# Mutating an antibody against a ParE-like toxin

The target was a bacterial ParE-like toxin domain-containing protein, and the binder was an antibody Fv. The site spanned helices and a neighbouring strand, with a hydrophobic patch flanked by charged side chains.

Target sequence: MKSSTTQRFRERLAALPERIQREARESYRLFLTAPHSSSLRFKRVNRKRPYYSARVGRNYRVLGMLEDVTINWFWIGPHDEYDRLVAALN

Starting antibody: VH: EVQLVQSGAEVKKPGSSVKVSCKASGGTLNFDIVSWVRQAPGQGLEWMGGIVSMFGSANYAQKFQGRVTITADESTSTAYMELSSLRSEDTAVYYCARDDVDTGIWIGSWGQGTLVTVSS VL: NFMLTQPHSVSESPGKTVTISCTRSSGSIEDNAVYWYQQRPGSAPTTVIYRDSERPSGVPDRFSGSIDSSSNSASLTISGLKTEDEADYYCQSFDRSSGEDVFGGGTKLTVL

Predicted structure:
């Protein structure tokens, strides 16, 4: 499984606290080598569209869309915002 | 710094519709959740619904399902709330609010409110 | 579907400390983050606490938020009360089961 990020994702990530930026880089490295590691909680989050989520640290999530064999990560934020986003996708 | 600026007060007849705008100045609405909350005179805050502007997908409170439509125009950084079949009990101040608190730019920003008066 | 219950009013003297409770009726208060809003008369609400205990920039550190899992409640604590703190205060949390945001009924704080 390949991985990429959008420019909007990278801009949003750069605005987050430095600790979260470091945790995101660690999760990205882990995803490249062990995408099904239990710490990532990598999973599909929409039945109709190929949206996926993974964990960044304790309280953050990322959202991506799978196209062919590449996940394109387009959002990062705290889990309470994530819950609202996932609810709105359905 | 992003501010939420709402459209002006309106006086409406029962049975008509109202559309309130909420413009983000100094930024964009991309991936942001915009909520609509109303407050009748002397009453508490009541959530009406919210939208993820990037997806154009909205959730609505069950109480308003079928009467409320929430939309967003990414190109103008503006969200809209339209309430139809107005009744006198819909007289309230309508607020938009944004809850993307982690960017350091907005911390739970609220618009100034829009008074909608429904009277014959 | 849960409700958030707040006392209708609280009062206290300037310089003292007040605590406003917010009790969740079903499910765990820990399931979703709790937010607190201050609304002065004639004004739009402003956020004073987000994600249980975090303060937005510009909110004084005399405002604090906490969670008590044993009573299934959140609390807003205001120390060193000032007359400008006289306002209505609302708690809010997300109900994942309904997809709706839930507000408490509000608490009128009077500073005597």
């Amino acid at each position: 499984m390949k991985s990429s990020t959008t420019q909007r994702f990278r801009e949003r990530l750069a605005a987050l606290p430095e600790r979260i930026q470091r945790e995101a880089r660690e999760s990205y490295r882990l995803f490249l080598t062990a995408p099904h590691s239990s710490s990532l909680r990598f999973k599909r989050v929409n039945r109709k569209r190929p949206y996926y989520s993974a964990r960044v640290g304790r309280n953050y999530r990322v959202l991506g869309m799978l196209e062919d064999v590449t996940i394109n990560w387009f959002w990062i934020g705290p889990h309470d915002e994530y819950d609202r986003l996932v609810a709105a996708l359905n | 710094e992003v501010q939420l600026v709402q459209s002006g007060a309106e006086v409406k007849k029962p049975g008509s519709s109202v559309k309130v705008s909420c413009k983000a100045s100094g930024g964009t609405l991309n991936f942001d959740i915009v909520s609509w909350v109303r407050q009748a005179p002397g009453q508490g805050l009541e959530w009406m619904g919210g939208i993820v502007s990037m997806f154009g997908s909205a959730n609505y409170a069950q109480k308003f399902q079928g009467r409320v439509t929430i939309t967003a125009d990414e190109s103008t950084s503006t969200a809209y709330m339209e309430l139809s079949s107005l009744r006198s009990e819909d007289t309230a101040v309508y607020y938009c609010a944004r809850d993307d608190v982690d960017t350091g730019i907005w911390i739970g920003s609220w618009g100034q409110g829009t008074l909608v008066t429904v009277s014959s | 579907n849960f409700m958030l219950t707040q006392p209708h009013s609280v009062s206290e003297s300037p310089g003292k400390t007040v605590t406003i409770s917010c009790t969740r009726s079903s499910g765990s208060i820990e399931d979703n983050a709790v937010y607190w809003y201050q609304q002065r008369p004639g004004s739009a609400p402003t956020t004073v606490i987000y994600r249980d205990s975090e303060r937005p920039s510009g909110v004084p550190d005399r405002f604090s938020g906490s969670i008590d899992s044993s009573s299934n409640s959140a609390s807003l604590t205001i120390s060193g009360l000032k007359t400008e703190d006289e306002a209505d205060y609302y708690c809010q949390s997300f109900d994942r089961s309904s997809g709706e945001d839930v507000f408490g009924g509000g608490t009128k704080l009077t500073v005597l």

Structures and binding changes alike were computed, not measured in the lab. Numbering is sequential along each chain rather than by an antibody scheme. Each round mutated the parent sequence, meaning the best design so far.

## Round 1

Heavy-chain p.Phe31Gln with light-chain p.Asp101Trp left the parent sequence the far better predicted binder. Heavy-chain Phe31 had only grazed target Arg8, but light-chain Asp101 had formed a salt bridge with target Arg84, which tryptophan cannot do. The variant could not be placed reliably, so its own contacts were unknown.

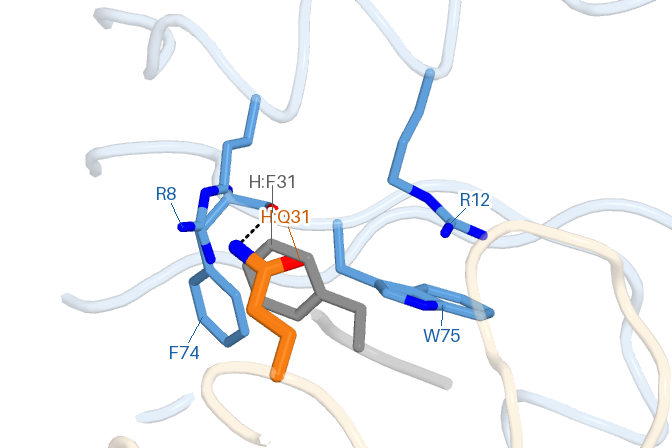
Heavy-chain p.Phe31Gln, with the old side chain gray, the new one orange, and target Arg8, Arg12, Phe74 and Trp75 blue. Only one of the repeated predictions is pictured each time, with dashes for its possible hydrogen bonds; a bond that most other predictions lack is treated as absent in the text.

## Round 2

Heavy-chain p.Asp32Gly and p.Asp100Thr with light-chain p.Arg51Glu and p.Arg96His brought a large predicted regression and an uncertain pose. Both heavy-chain aspartates had been peripheral, whereas light-chain Arg51 and Arg96 had formed salt bridges with target Asp80 and Asp83, respectively. Reversing one charge and largely removing the other probably suited that acidic surface poorly.

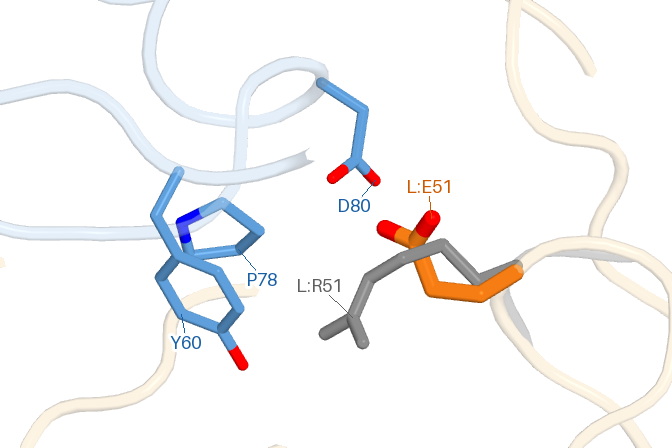
Light-chain p.Arg51Glu, overlaid on the parent pose, with target Tyr60, Pro78 and Asp80.

## Round 3

The variant with heavy-chain p.Asn30Leu, p.Ser57Thr and p.Val101Leu and light-chain p.Asp101Leu was a much weaker predicted binder, with no dependable placement. Heavy-chain Asn30 and Val101 had made only faint contact, while Ser57 had hydrogen-bonded to the backbone of target Ala88. As in round 1, target Arg84 lost its acidic partner, a plausible shared cause.

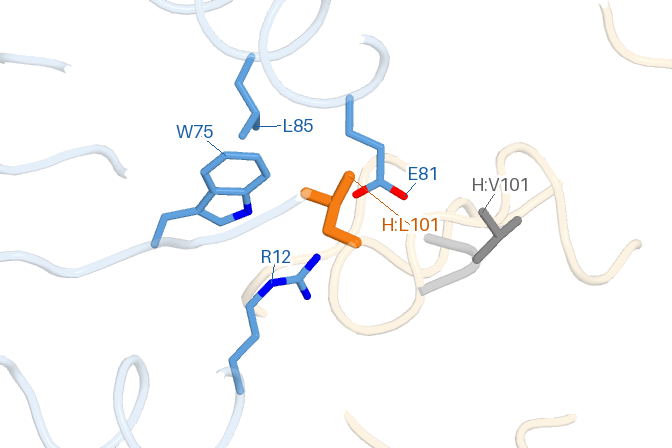
Heavy-chain p.Val101Leu, overlaid on the parent pose, with target Arg12, Trp75, Glu81 and Leu85.

## Round 4

With heavy-chain p.Phe55Gln and p.Asn59Arg and light-chain p.Arg96Phe, the antibody was predicted to underperform the parent sequence badly. Its pose was unresolved. Polar glutamine replaced a ring that had rested against target Phe74 and Leu89, and light-chain position 96 lost the charge that had paired with target Asp83. Either could have hurt.

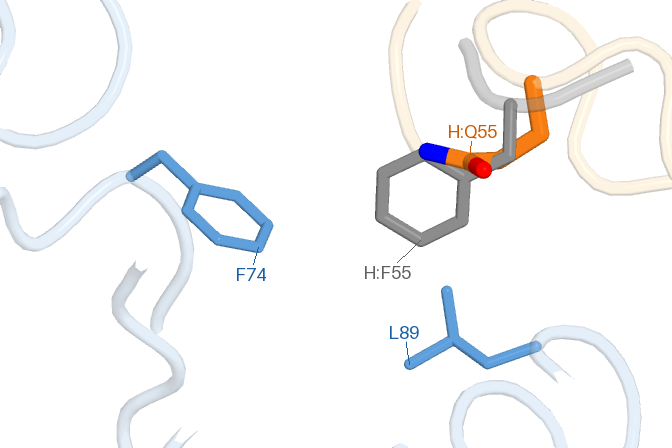
Heavy-chain p.Phe55Gln, overlaid on the parent pose, with target Phe74 and Leu89.

## Round 5

Grafting heavy-chain p.Phe31Leu and light-chain p.Asp52Ser onto the parent sequence left its predicted grip about the same, and neither was kept. The leucine nestled against target Phe74 and Trp75, while light-chain position 52 still made no lasting contact. The pose shifted: heavy-chain Phe55 reached target Tyr51, and target Asp80 traded a hydrogen bond with light-chain Tyr35 for one with the backbone of light-chain Ala33. Gains and losses may have cancelled.

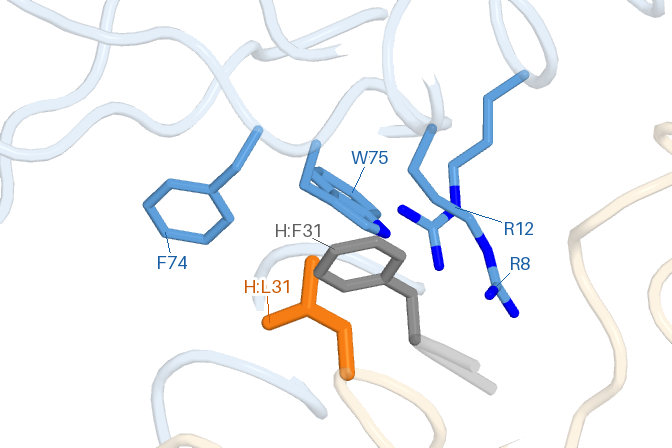
Heavy-chain p.Phe31Leu with target Arg8, Arg12, Phe74 and Trp75.

## Round 6

With heavy-chain p.Ile33Leu and p.Phe55Pro and light-chain p.Phe94Ile, the modelled hold loosened, and no clear pose emerged. Heavy-chain Ile33 had lain against target Arg84 and Leu85, and light-chain Phe94 against target Asp83 and Arg84. All the replacements were nonpolar, suggesting that shape mattered too; proline may also have distorted CDR-H2.

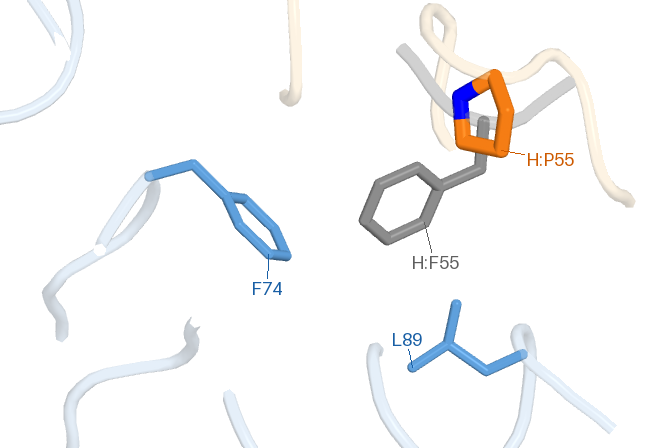
Heavy-chain p.Phe55Pro, overlaid on the parent pose, with target Phe74 and Leu89.

## Round 7

Heavy-chain p.Phe31Leu and p.Val101His with light-chain p.Ala33Ser and p.Asp101Glu were predicted to outperform the parent sequence, and all were carried forward.

Heavy-chain Leu31 again met target Phe74 and Trp75. Heavy-chain His101 made a backbone hydrogen bond to target Arg12, where valine had merely brushed target Glu81. Light-chain Ser33 stayed against target Asp80, and light-chain Glu101 kept the salt bridge to target Arg84 while adding packing, plausibly through its extra methylene. No mutation was isolated, though Leu31 had brought no net gain in round 5.

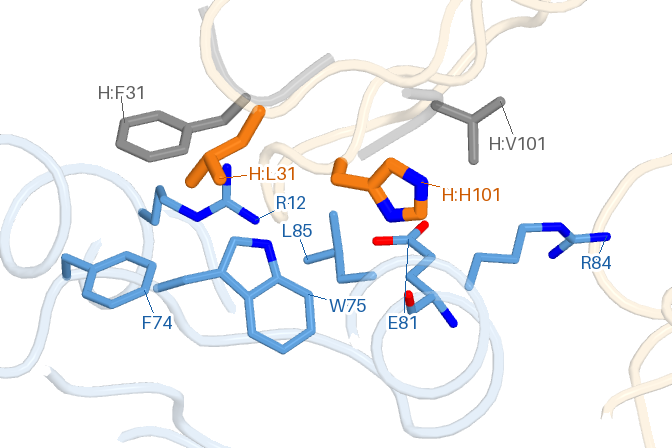
Heavy-chain p.Val101His and p.Phe31Leu, with the old binder overlaid on the new pose, near target Arg12, Phe74, Trp75 and Glu81.

## Round 8

Heavy-chain p.Asn30Gly, p.Asp100Leu and p.Gly104Leu gave a predicted improvement and joined the parent sequence. In CDR-H3, Leu104 reached target Arg12 and Ala15, which glycine had not, while Leu100 stayed out of steady contact. Heavy-chain position 30 let go of target Arg8, but heavy-chain Phe55 and Asn59 gained packing against target Tyr51 and Ala87, respectively. The added nonpolar contact may have outweighed the loss.

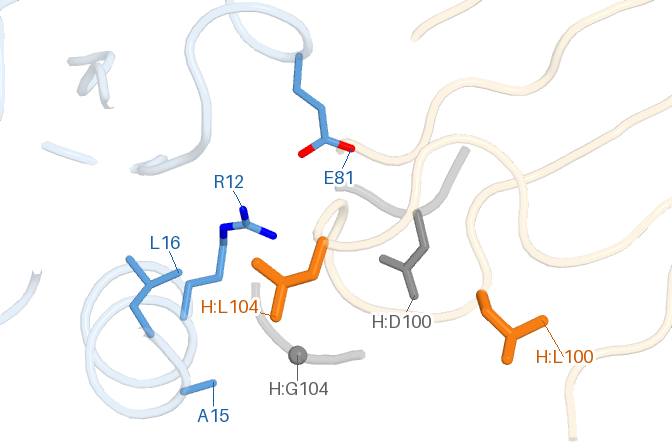
Heavy-chain p.Gly104Leu and p.Asp100Leu, with the old binder overlaid on the new pose, near target Arg12, Ala15, Leu16 and Glu81.

## Round 9

The variant with heavy-chain p.Ile33Val, p.Phe55Arg and p.Ile105Leu and light-chain p.Tyr35Phe was computed to bind far more weakly, without a trustworthy pose. Heavy-chain Phe55 had by then been seated among target Tyr51, Phe74, Leu85, Ala88 and Leu89. Putting a charge into that hydrophobic patch, close to target Arg49, was a likely liability.

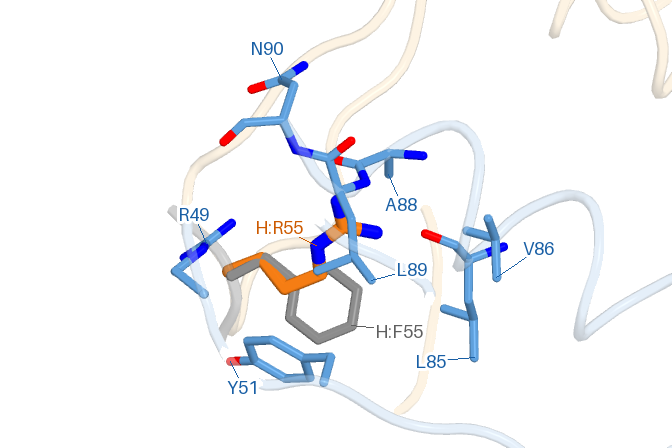
Heavy-chain p.Phe55Arg, overlaid on the parent pose, with target Arg49, Tyr51, Leu85 and Leu89.

## Round 10

With heavy-chain p.Phe55Tyr and p.Ile105Phe and light-chain p.Arg51Val, predicted binding fell far short of the parent sequence, and placement was doubtful. Heavy-chain Ile105 had lacked a regular partner. Tyrosine's hydroxyl may have fitted the hydrophobic patch poorly, and valine could not keep the salt bridge that light-chain Arg51 then made with target Glu81.

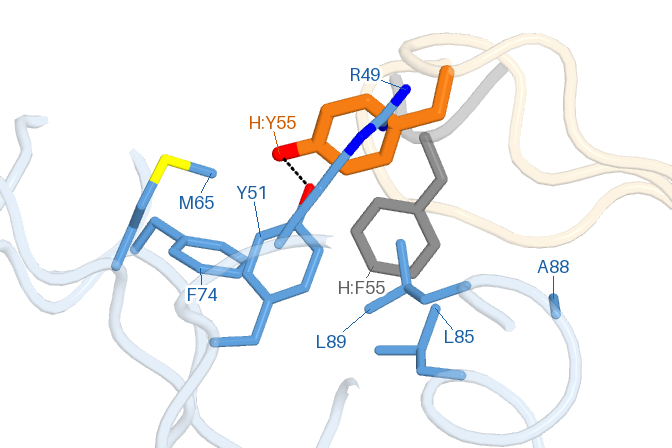
Heavy-chain p.Phe55Tyr with target Tyr51, Met65, Phe74, Leu85 and Leu89.

## Round 11

Adding heavy-chain p.Asn59Glu and p.Leu104Tyr and light-chain p.Asn32Lys and p.Phe94Trp greatly loosened the predicted grip. Every replaced residue had touched the target, including light-chain Asn32, which had hydrogen-bonded to target Asp83. Each replacement was larger, so crowding was plausible, though there was no reliable structure to show it.

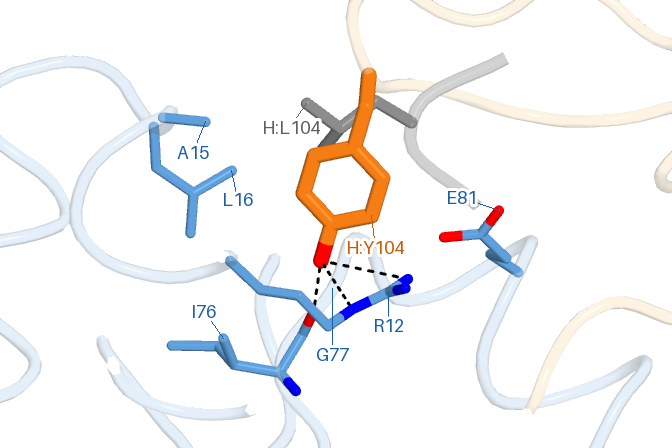
Heavy-chain p.Leu104Tyr with target Arg12, Ala15, Leu16 and Glu81.

## Round 12

With heavy-chain p.Ser57Met and p.Thr103Tyr and light-chain p.Gln92Asp, the computed hold weakened sharply and the pose became uncertain. The latter two positions had only skimmed target Arg12 and Arg84. Heavy-chain Ser57 was the clearer suspect, since methionine has no hydroxyl to offer the backbone of target Ala88.

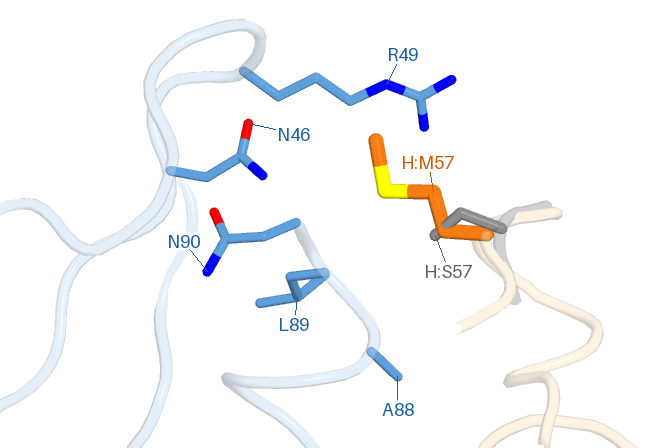
Heavy-chain p.Ser57Met with target Arg49, Ala88, Leu89 and Asn90.

## Round 13

Heavy-chain p.Phe55Met and p.Ala58Thr with light-chain p.Asp31Thr left the parent sequence far ahead in predicted binding, and yielded no convincing pose. Flexible methionine may have filled the hydrophobic patch less well than a flat ring. Branched threonine could also have disturbed the backbone hydrogen bond from heavy-chain Ala58 to target Asn90. Light-chain Asp31 had made no persistent contact.

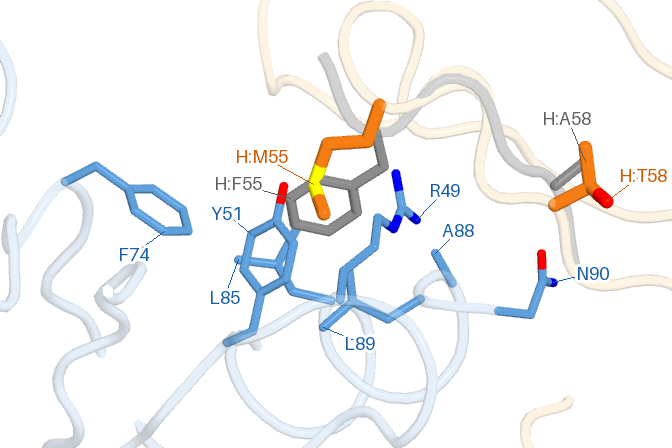
Heavy-chain p.Phe55Met and p.Ala58Thr, overlaid on the parent pose, with target Tyr51, Phe74, Leu89 and Asn90.

## Round 14

Heavy-chain p.Ser57Phe and p.Ala58Met with light-chain p.Asn32Arg and p.Phe94Tyr produced a steep predicted regression, with the new contacts unresolved. The small heavy-chain residues had hydrogen-bonded to target Ala88 and Asn90, and both light-chain residues had contacted target Asp83. Extra bulk may have been unwelcome in either place.

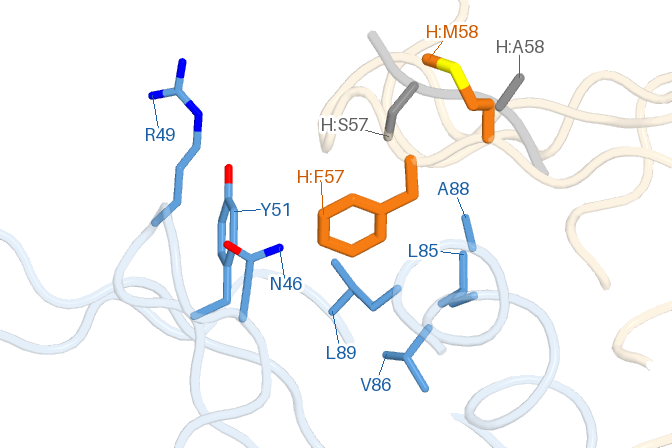
Heavy-chain p.Ser57Phe and p.Ala58Met with target Arg49, Tyr51, Ala88 and Leu89.

## Round 15

The variant with heavy-chain p.Ile107Asp and p.Gly108Ile was a far stronger predicted binder, and both mutations were kept. Neither CDR-H3 position touched the target consistently before or after, so direct contacts did not explain the gain.

Elsewhere, heavy-chain His101 settled against target Trp75 and light-chain Tyr35 against target Arg84, while light-chain Arg51 moved its salt bridge from target Glu81 back to Asp80. The pair may have reshaped or stiffened the loop, since isoleucine allows much less backbone freedom than glycine.

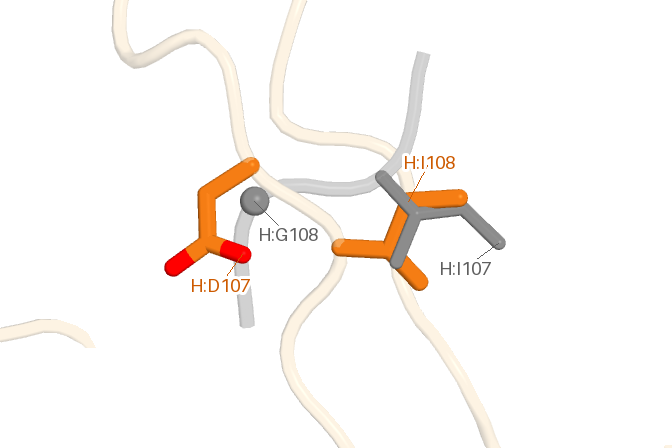
Heavy-chain p.Ile107Asp and p.Gly108Ile, with no target residue close enough to be drawn.

## The resulting design

The best design combined the mutations of rounds 7, 8 and 15. It had a confidently modelled interface and was predicted to bind far better than the starting antibody.

Final antibody: VH: EVQLVQSGAEVKKPGSSVKVSCKASGGTLGLDIVSWVRQAPGQGLEWMGGIVSMFGSANYAQKFQGRVTITADESTSTAYMELSSLRSEDTAVYYCARDLHDTLIWDISWGQGTLVTVSS VL: NFMLTQPHSVSESPGKTVTISCTRSSGSIEDNSVYWYQQRPGSAPTTVIYRDSERPSGVPDRFSGSIDSSSNSASLTISGLKTEDEADYYCQSFDRSSGEEVFGGGTKLTVL

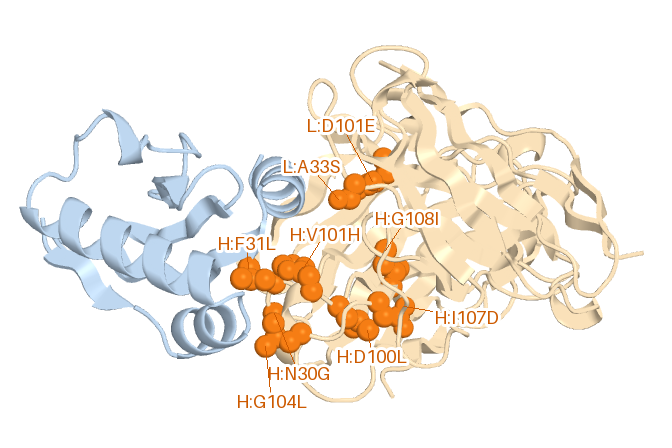
The whole final complex, with the target pale blue, the binder pale orange and the side chains that differ from the start as orange spheres.

## What this target wants from a binder

The predictions favored nonpolar heavy-chain residues over the patch around target Phe74, Trp75, Leu85 and Leu89, supplied by heavy-chain Leu31, Ile33, Val52, Met54 and Phe55. Beside them, small heavy-chain Ser57 and Ala58 hydrogen-bonded to the target's C-terminal end. In CDR-H3, His101 lay against target Trp75, Asp102 paired with target Arg8 and Arg12, and Leu104 leaned on target Arg12. The heavy-chain Asp107 and Ile108 pair seemed to help indirectly.

On the light chain, the predictions favored complementary charges: Arg51 for target Asp80, Arg96 for target Asp83, and an acid at position 101 for target Arg84. Light-chain Phe94 added aromatic packing, with compact, polar Asn32 and Ser33 against target Asp80.

They disfavored removing those charges, replacing heavy-chain Phe55 or light-chain Phe94 even with similar residues, and enlarging heavy-chain Ser57 or light-chain Asn32. Those mutations always came with others, so each warning rests on a recurring pattern rather than an isolated test.